Student: The target is an excisionase family DNA binding protein from Actinomycetes, with this sequence: MSAPSITRTDEQSHTLLTVEQAARRLSLGRTTMFQLIKTGAVVSVRIGRARRVPVEALDAYVEELTGKHAA

The starting binder is a nanobody, numbered sequentially along its chain rather than by an antibody scheme: EVQLVESGGGLVQPGGSLTLSCAASGFTFSDYYMAWYRQAPGKKRELVAGILLGGLAVYMDSVKGRFTISRDNAKNSVYLQMNSLRAEDTAVYYCAAANIYTPVRRGNYDYWGQGTLVTVSS

Where does it sit on the target?

Tutor: On a mostly helical surface, formed by the target's stretch from R25 to A41 together with the helix and loop from Y61 to H69. All structures and binding effects here are computed predictions, not measurements from a laboratory.

Student: Does L53Y in the binder compromise predicted binding relative to the start?

Tutor: No, it roughly matches it. L53, in the binder's CDR2 loop, only grazes the target's L28, and tyrosine finds no lasting contact. Little seems to be lost or gained, and the start remains our working design.

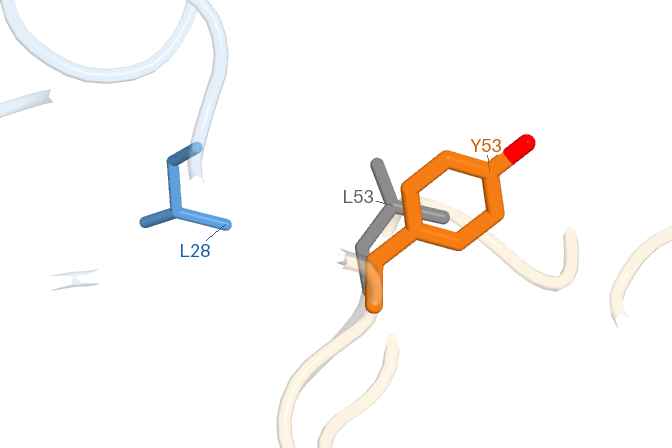
L53Y beside target L28, with the old side chain in gray, the new one in orange and the target in blue. Only one of the repeated predictions is pictured each time, with dashes for its possible hydrogen bonds; the text counts only contacts that most of the models share.

Student: What's the verdict on L52Y with Y109F?

Tutor: Unfavorable: much weaker predicted binding. In the working design, L52 in CDR2 rests against target L65, and Y109 in CDR3 hydrogen-bonds to that residue's backbone. The variant has no reliable pose. Tyrosine may crowd position 52, and phenylalanine lacks the hydroxyl at 109, but the effects can't be separated.

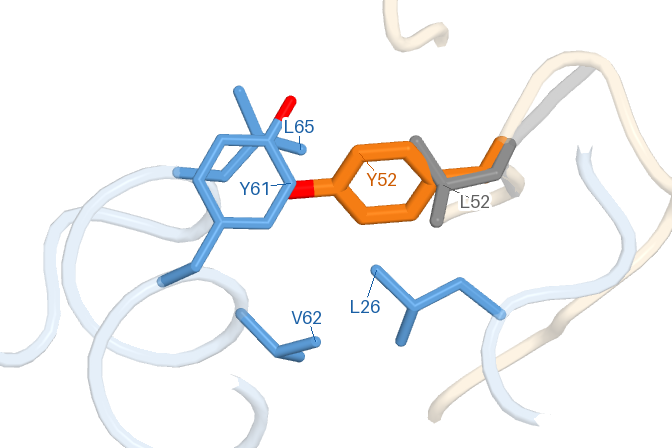
L52Y laid onto the earlier pose, near target L26, Y61, V62 and L65.

Student: Does Y33M with I100F reduce binding?

Tutor: Yes, it is predicted to reduce it greatly. The binder's Y33, in CDR1, lies against target L65 and T66, while I100, in CDR3, makes a backbone hydrogen bond to target Y61. Both substitutions reshape interface residues, but the variant can't be placed with confidence, so the cause stays open.

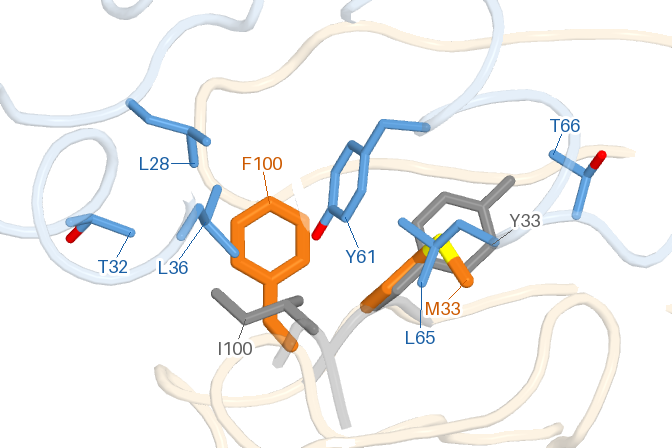
Y33M and I100F laid onto the earlier pose, near target L36, Y61, L65 and T66.

Student: Tighter or looser binding after L53P?

Tutor: Tighter, by prediction. Where leucine only brushes target L28, proline packs against it. Its compact ring may fit this spot better than leucine or tyrosine, and may also steady CDR2 by restricting the backbone. This becomes the working design.

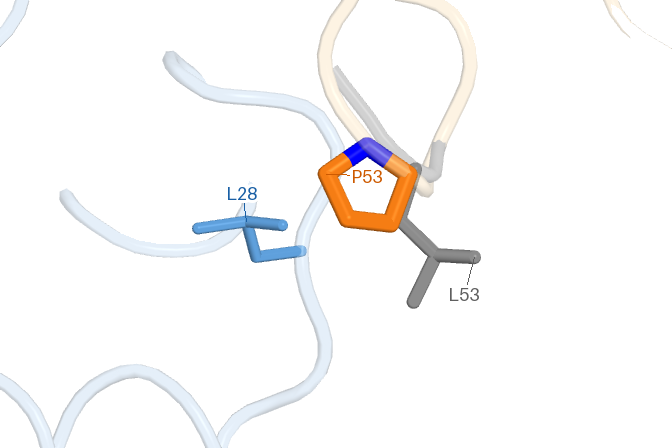
L53P beside target L28.

Student: Does Y101R compromise binding relative to that design?

Tutor: Yes, predicted binding suffers badly. Y101 in CDR3 lies across target T32, Q35 and L36, with a backbone hydrogen bond to T39. The arginine variant has no dependable pose. A flexible, charged chain is probably a poor replacement for a flat ring on this helix.

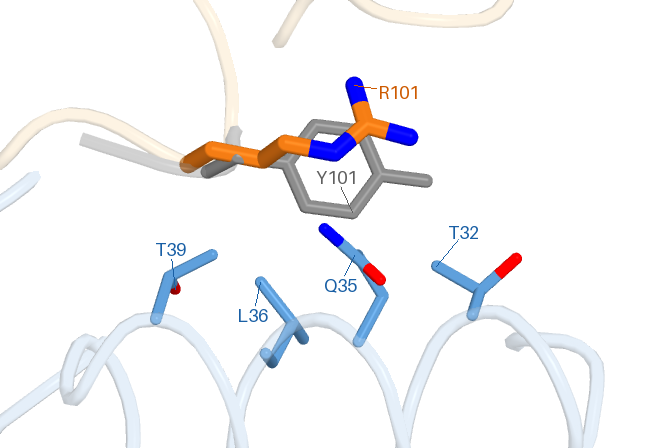
Y101R laid onto the earlier pose, near target T32, Q35, L36 and T39.

Student: What's the verdict on V104P?

Tutor: Favorable: stronger predicted binding. This CDR3 valine just reaches target E64, whereas proline settles against L65. The binder's L52 also picks up contact with L65, though Y101 loses its hydrogen bond to target T39. Better cover for that hydrophobic leucine may explain the gain. V104P joins L53P in the working design.

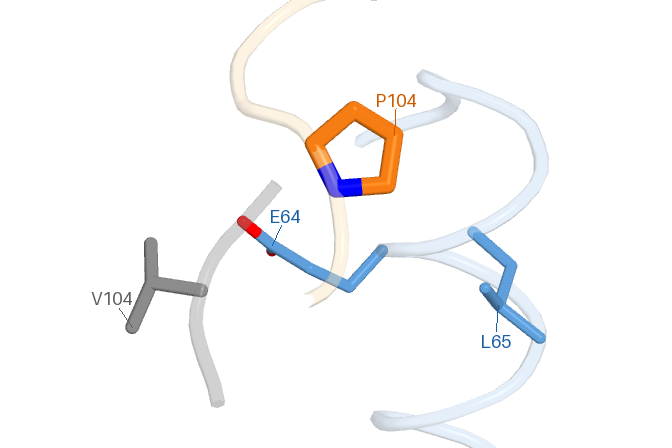
V104P near target E64 and L65, with the old binder laid onto the new pose.

Student: Does G54S reduce binding?

Tutor: Yes, sharply, in the prediction. This CDR2 glycine skims target S27 and L28. Serine presses on both and hydrogen-bonds to the backbone of L26 and S27. Elsewhere, Y101 regains its bond to target T39 and P104 meets target E64, but L52 and P53 come away from target L65 and L28, respectively. The new contacts apparently don't repay the lost hydrophobic packing, so glycine stays.

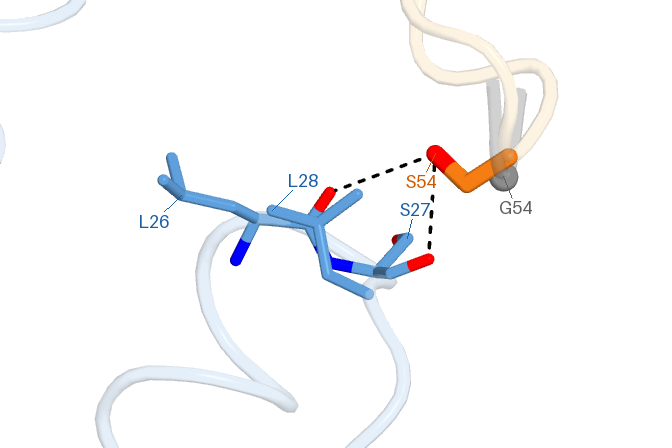
G54S beside target L26, S27 and L28.

Student: Tighter or looser after L56F with Y109G?

Tutor: Tighter, as modelled. In CDR2, phenylalanine keeps leucine's contact with target L26 and offers a broader face. Glycine at 109 gives up the hydrogen bond to target L65. Meanwhile, the binder's L52 moves from target L65 to L26, Y101 recovers its bond to target T39, and G107 hydrogen-bonds to target E64, backbone to backbone. Neither substitution can be credited alone, and both enter the working design.

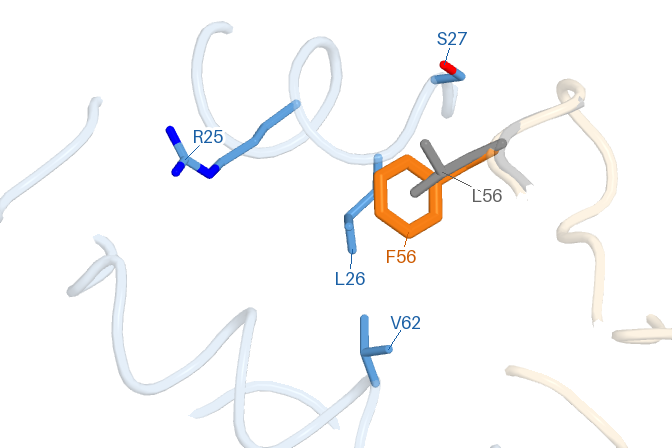
L56F among target R25, L26, S27 and V62.

Student: Does Y33F compromise binding?

Tutor: No, the prediction is about level. The ring still rests on target L65 and now reaches T66, while the binder's G107 loses its bond to target E64. The hydroxyl seems dispensable, but with no gain the working design keeps tyrosine.

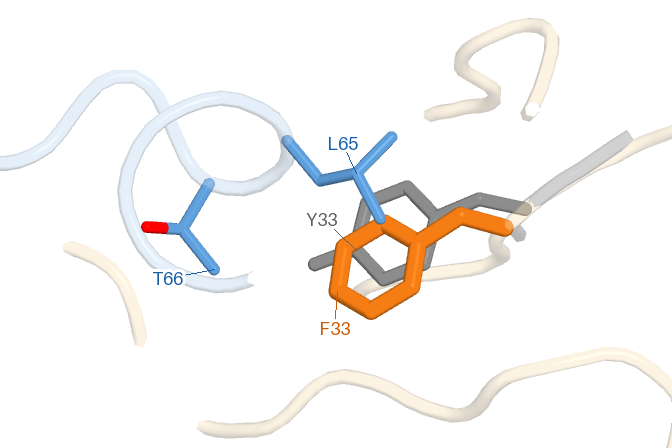
Y33F beside target L65 and T66.

Student: What's the verdict on Y101F?

Tutor: Indifferent: no real change in computed binding. Phenylalanine preserves the packing on target T32, Q35 and L36 and the backbone bond to T39. Set beside the arginine result, this suggests that the ring matters and its hydroxyl doesn't. Y101 stays.

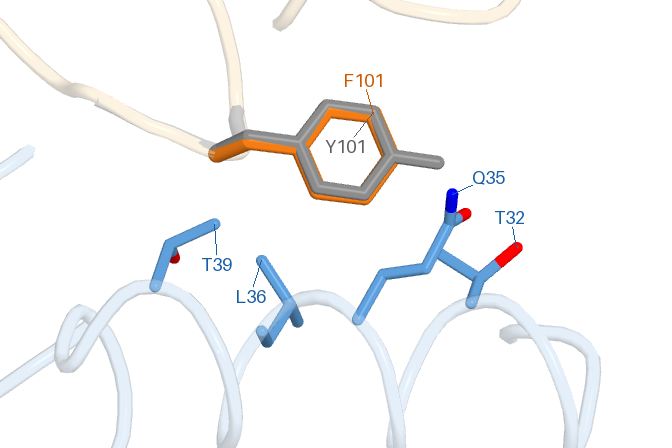
Y101F against target T32, Q35, L36 and T39.

Student: Does G54R reduce binding?

Tutor: Yes, it is expected to. Arginine leans on target S27 and L28, which glycine hardly reaches, and the binder's F56 gains contact with target R25. Those additions don't explain the drop. Since serine also does worse, the loop may need glycine's small size or backbone freedom.

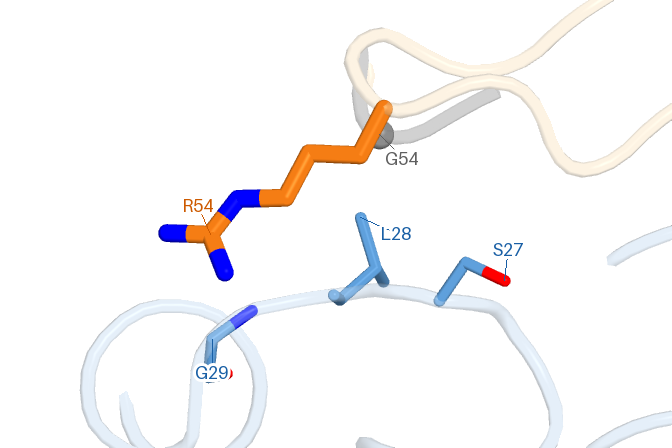
G54R beside target S27, L28 and G29.

Student: Tighter or looser after I100F on its own?

Tutor: Much looser, by prediction. Phenylalanine retains isoleucine's packing on target L36 and the backbone bond to Y61, and adds T32, but the binder's G107 loses its bond to target E64. Y33F loses that bond without harm, so I suspect the ring itself fits poorly. It may also contribute to the earlier result with Y33M.

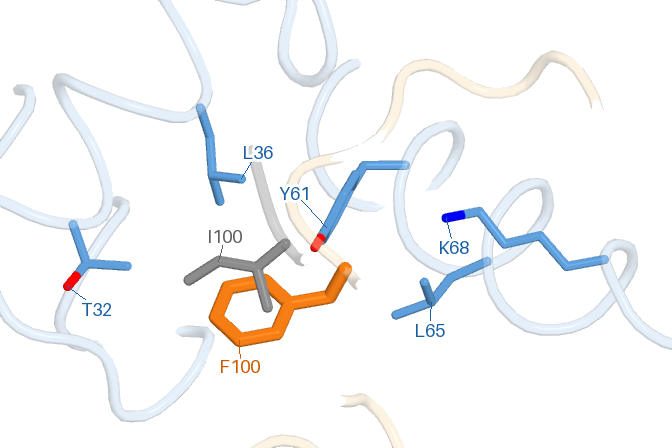
I100F among target T32, L36, Y61, L65 and K68.

Student: Does P103Y compromise binding?

Tutor: Yes, modelled binding weakens. P103 in CDR3 sits against target L65. Tyrosine instead packs on and hydrogen-bonds to E64, and the binder's G107 loses its own bond there. Giving up hydrophobic contact and proline's rigidity for a polar contact looks like a poor trade.

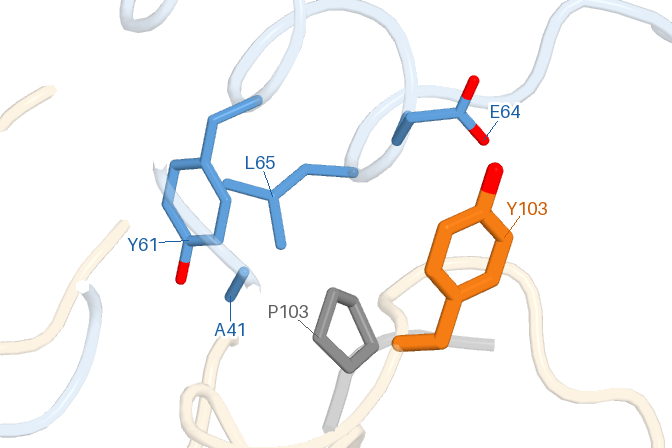
P103Y near target A41, Y61, E64 and L65.

Student: What's the verdict on Y32N with P103R?

Tutor: Unfavorable: far weaker predicted binding. Position 32 in CDR1 has no stable contact either way. Arginine at 103 leaves target L65 for A41 and a salt bridge with E64. The pose shifts, bringing the binder's framework Y37 onto target H69 and P104 onto target K68, while G107's bond to target E64 breaks. Losing proline is a plausible cause, given P103Y, but Y32N may contribute.

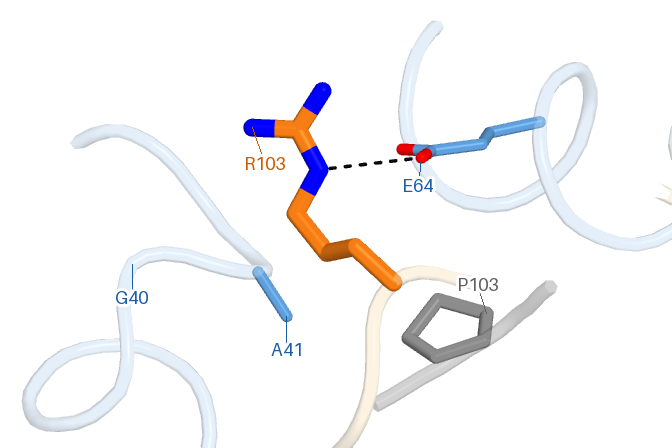
P103R near target G40, A41 and E64, with the old binder laid onto the new pose.

Student: Does V58G with Y101F reduce binding?

Tutor: Yes, the computed loss is large. F101 keeps the tyrosine's contacts, and that substitution alone is neutral, which points to V58G. This CDR2 valine only lightly touches target V62 and T66, and glycine holds neither. That seems too little to explain the loss, so valine may also support the binder's local structure.

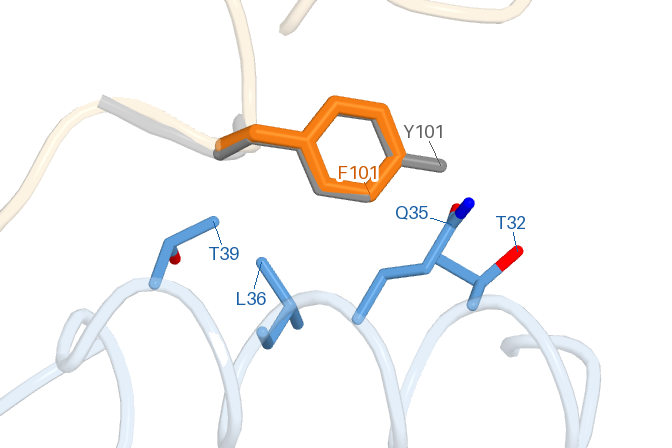
Y101F beside target T32, Q35, L36 and T39.

Student: Tighter or looser after I100Y?

Tutor: Far looser, as predicted. Isoleucine fits against target L36 with a backbone bond to Y61, while the tyrosine variant yields no trustworthy pose to compare. Together with I100F, it suggests that an aromatic ring is too bulky here.

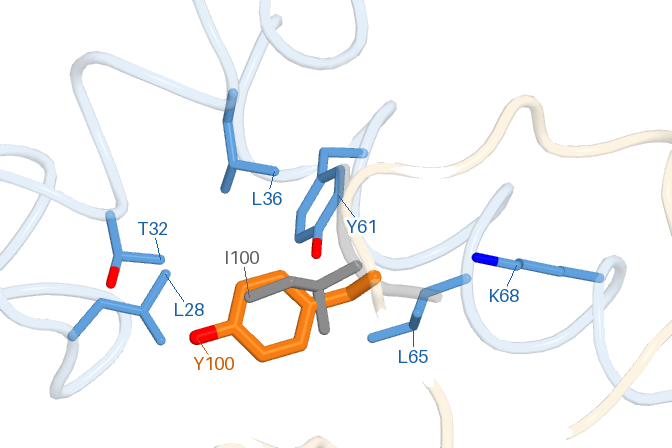
I100Y among target L28, T32, L36, Y61, L65 and K68.

Student: Which design comes out best overall?

Tutor: The working design carrying L53P, L56F, V104P and Y109G. Its predicted binding is far better than the start's, and its modelled interface is moderately confident. Its sequence is: EVQLVESGGGLVQPGGSLTLSCAASGFTFSDYYMAWYRQAPGKKRELVAGILPGGFAVYMDSVKGRFTISRDNAKNSVYLQMNSLRAEDTAVYYCAAANIYTPPRRGNGDYWGQGTLVTVSS

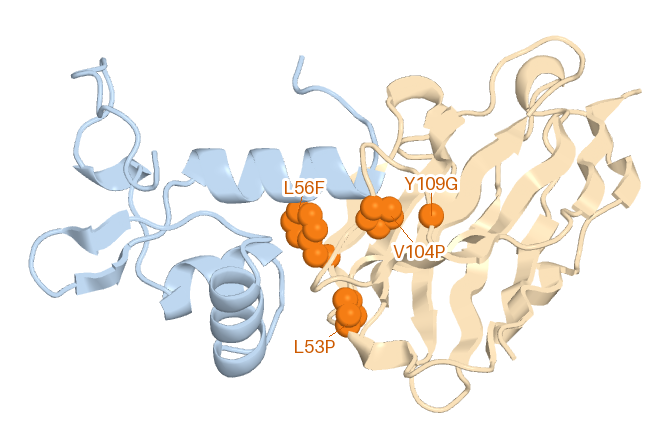
The whole final complex, with the target in pale blue, the binder in pale orange and side chains that differ from the start as orange spheres.

Student: So what does this target want from a binder?

Tutor: The predictions favor closely fitted hydrophobic side chains over the target's leucines. In CDR2, L52 and F56 cover target L26, and P53 covers L28. The binder's Y33 and P103 meet target L65, I100 meets L36, and Y101 spans T32, Q35 and L36. Phenylalanine serves about as well as tyrosine at 33 or 101, and proline is preferred to valine at 104.

Around that core, the binder's framework L47 rests on target T66 and K68. The CDR3 backbone hydrogen-bonds to target Y61, T39 and E64, and the binder's R106 adds a salt bridge to E64 and a hydrogen bond to H69.

In the binder, the predictions disfavor aromatic rings at 100, arginine at 101, serine or arginine in place of G54, replacing P103, and probably stripping V58 to glycine. Extra contacts alone are a poor guide, since several designs gain a hydrogen bond or salt bridge while giving up packing on a target leucine, and are predicted to bind more weakly.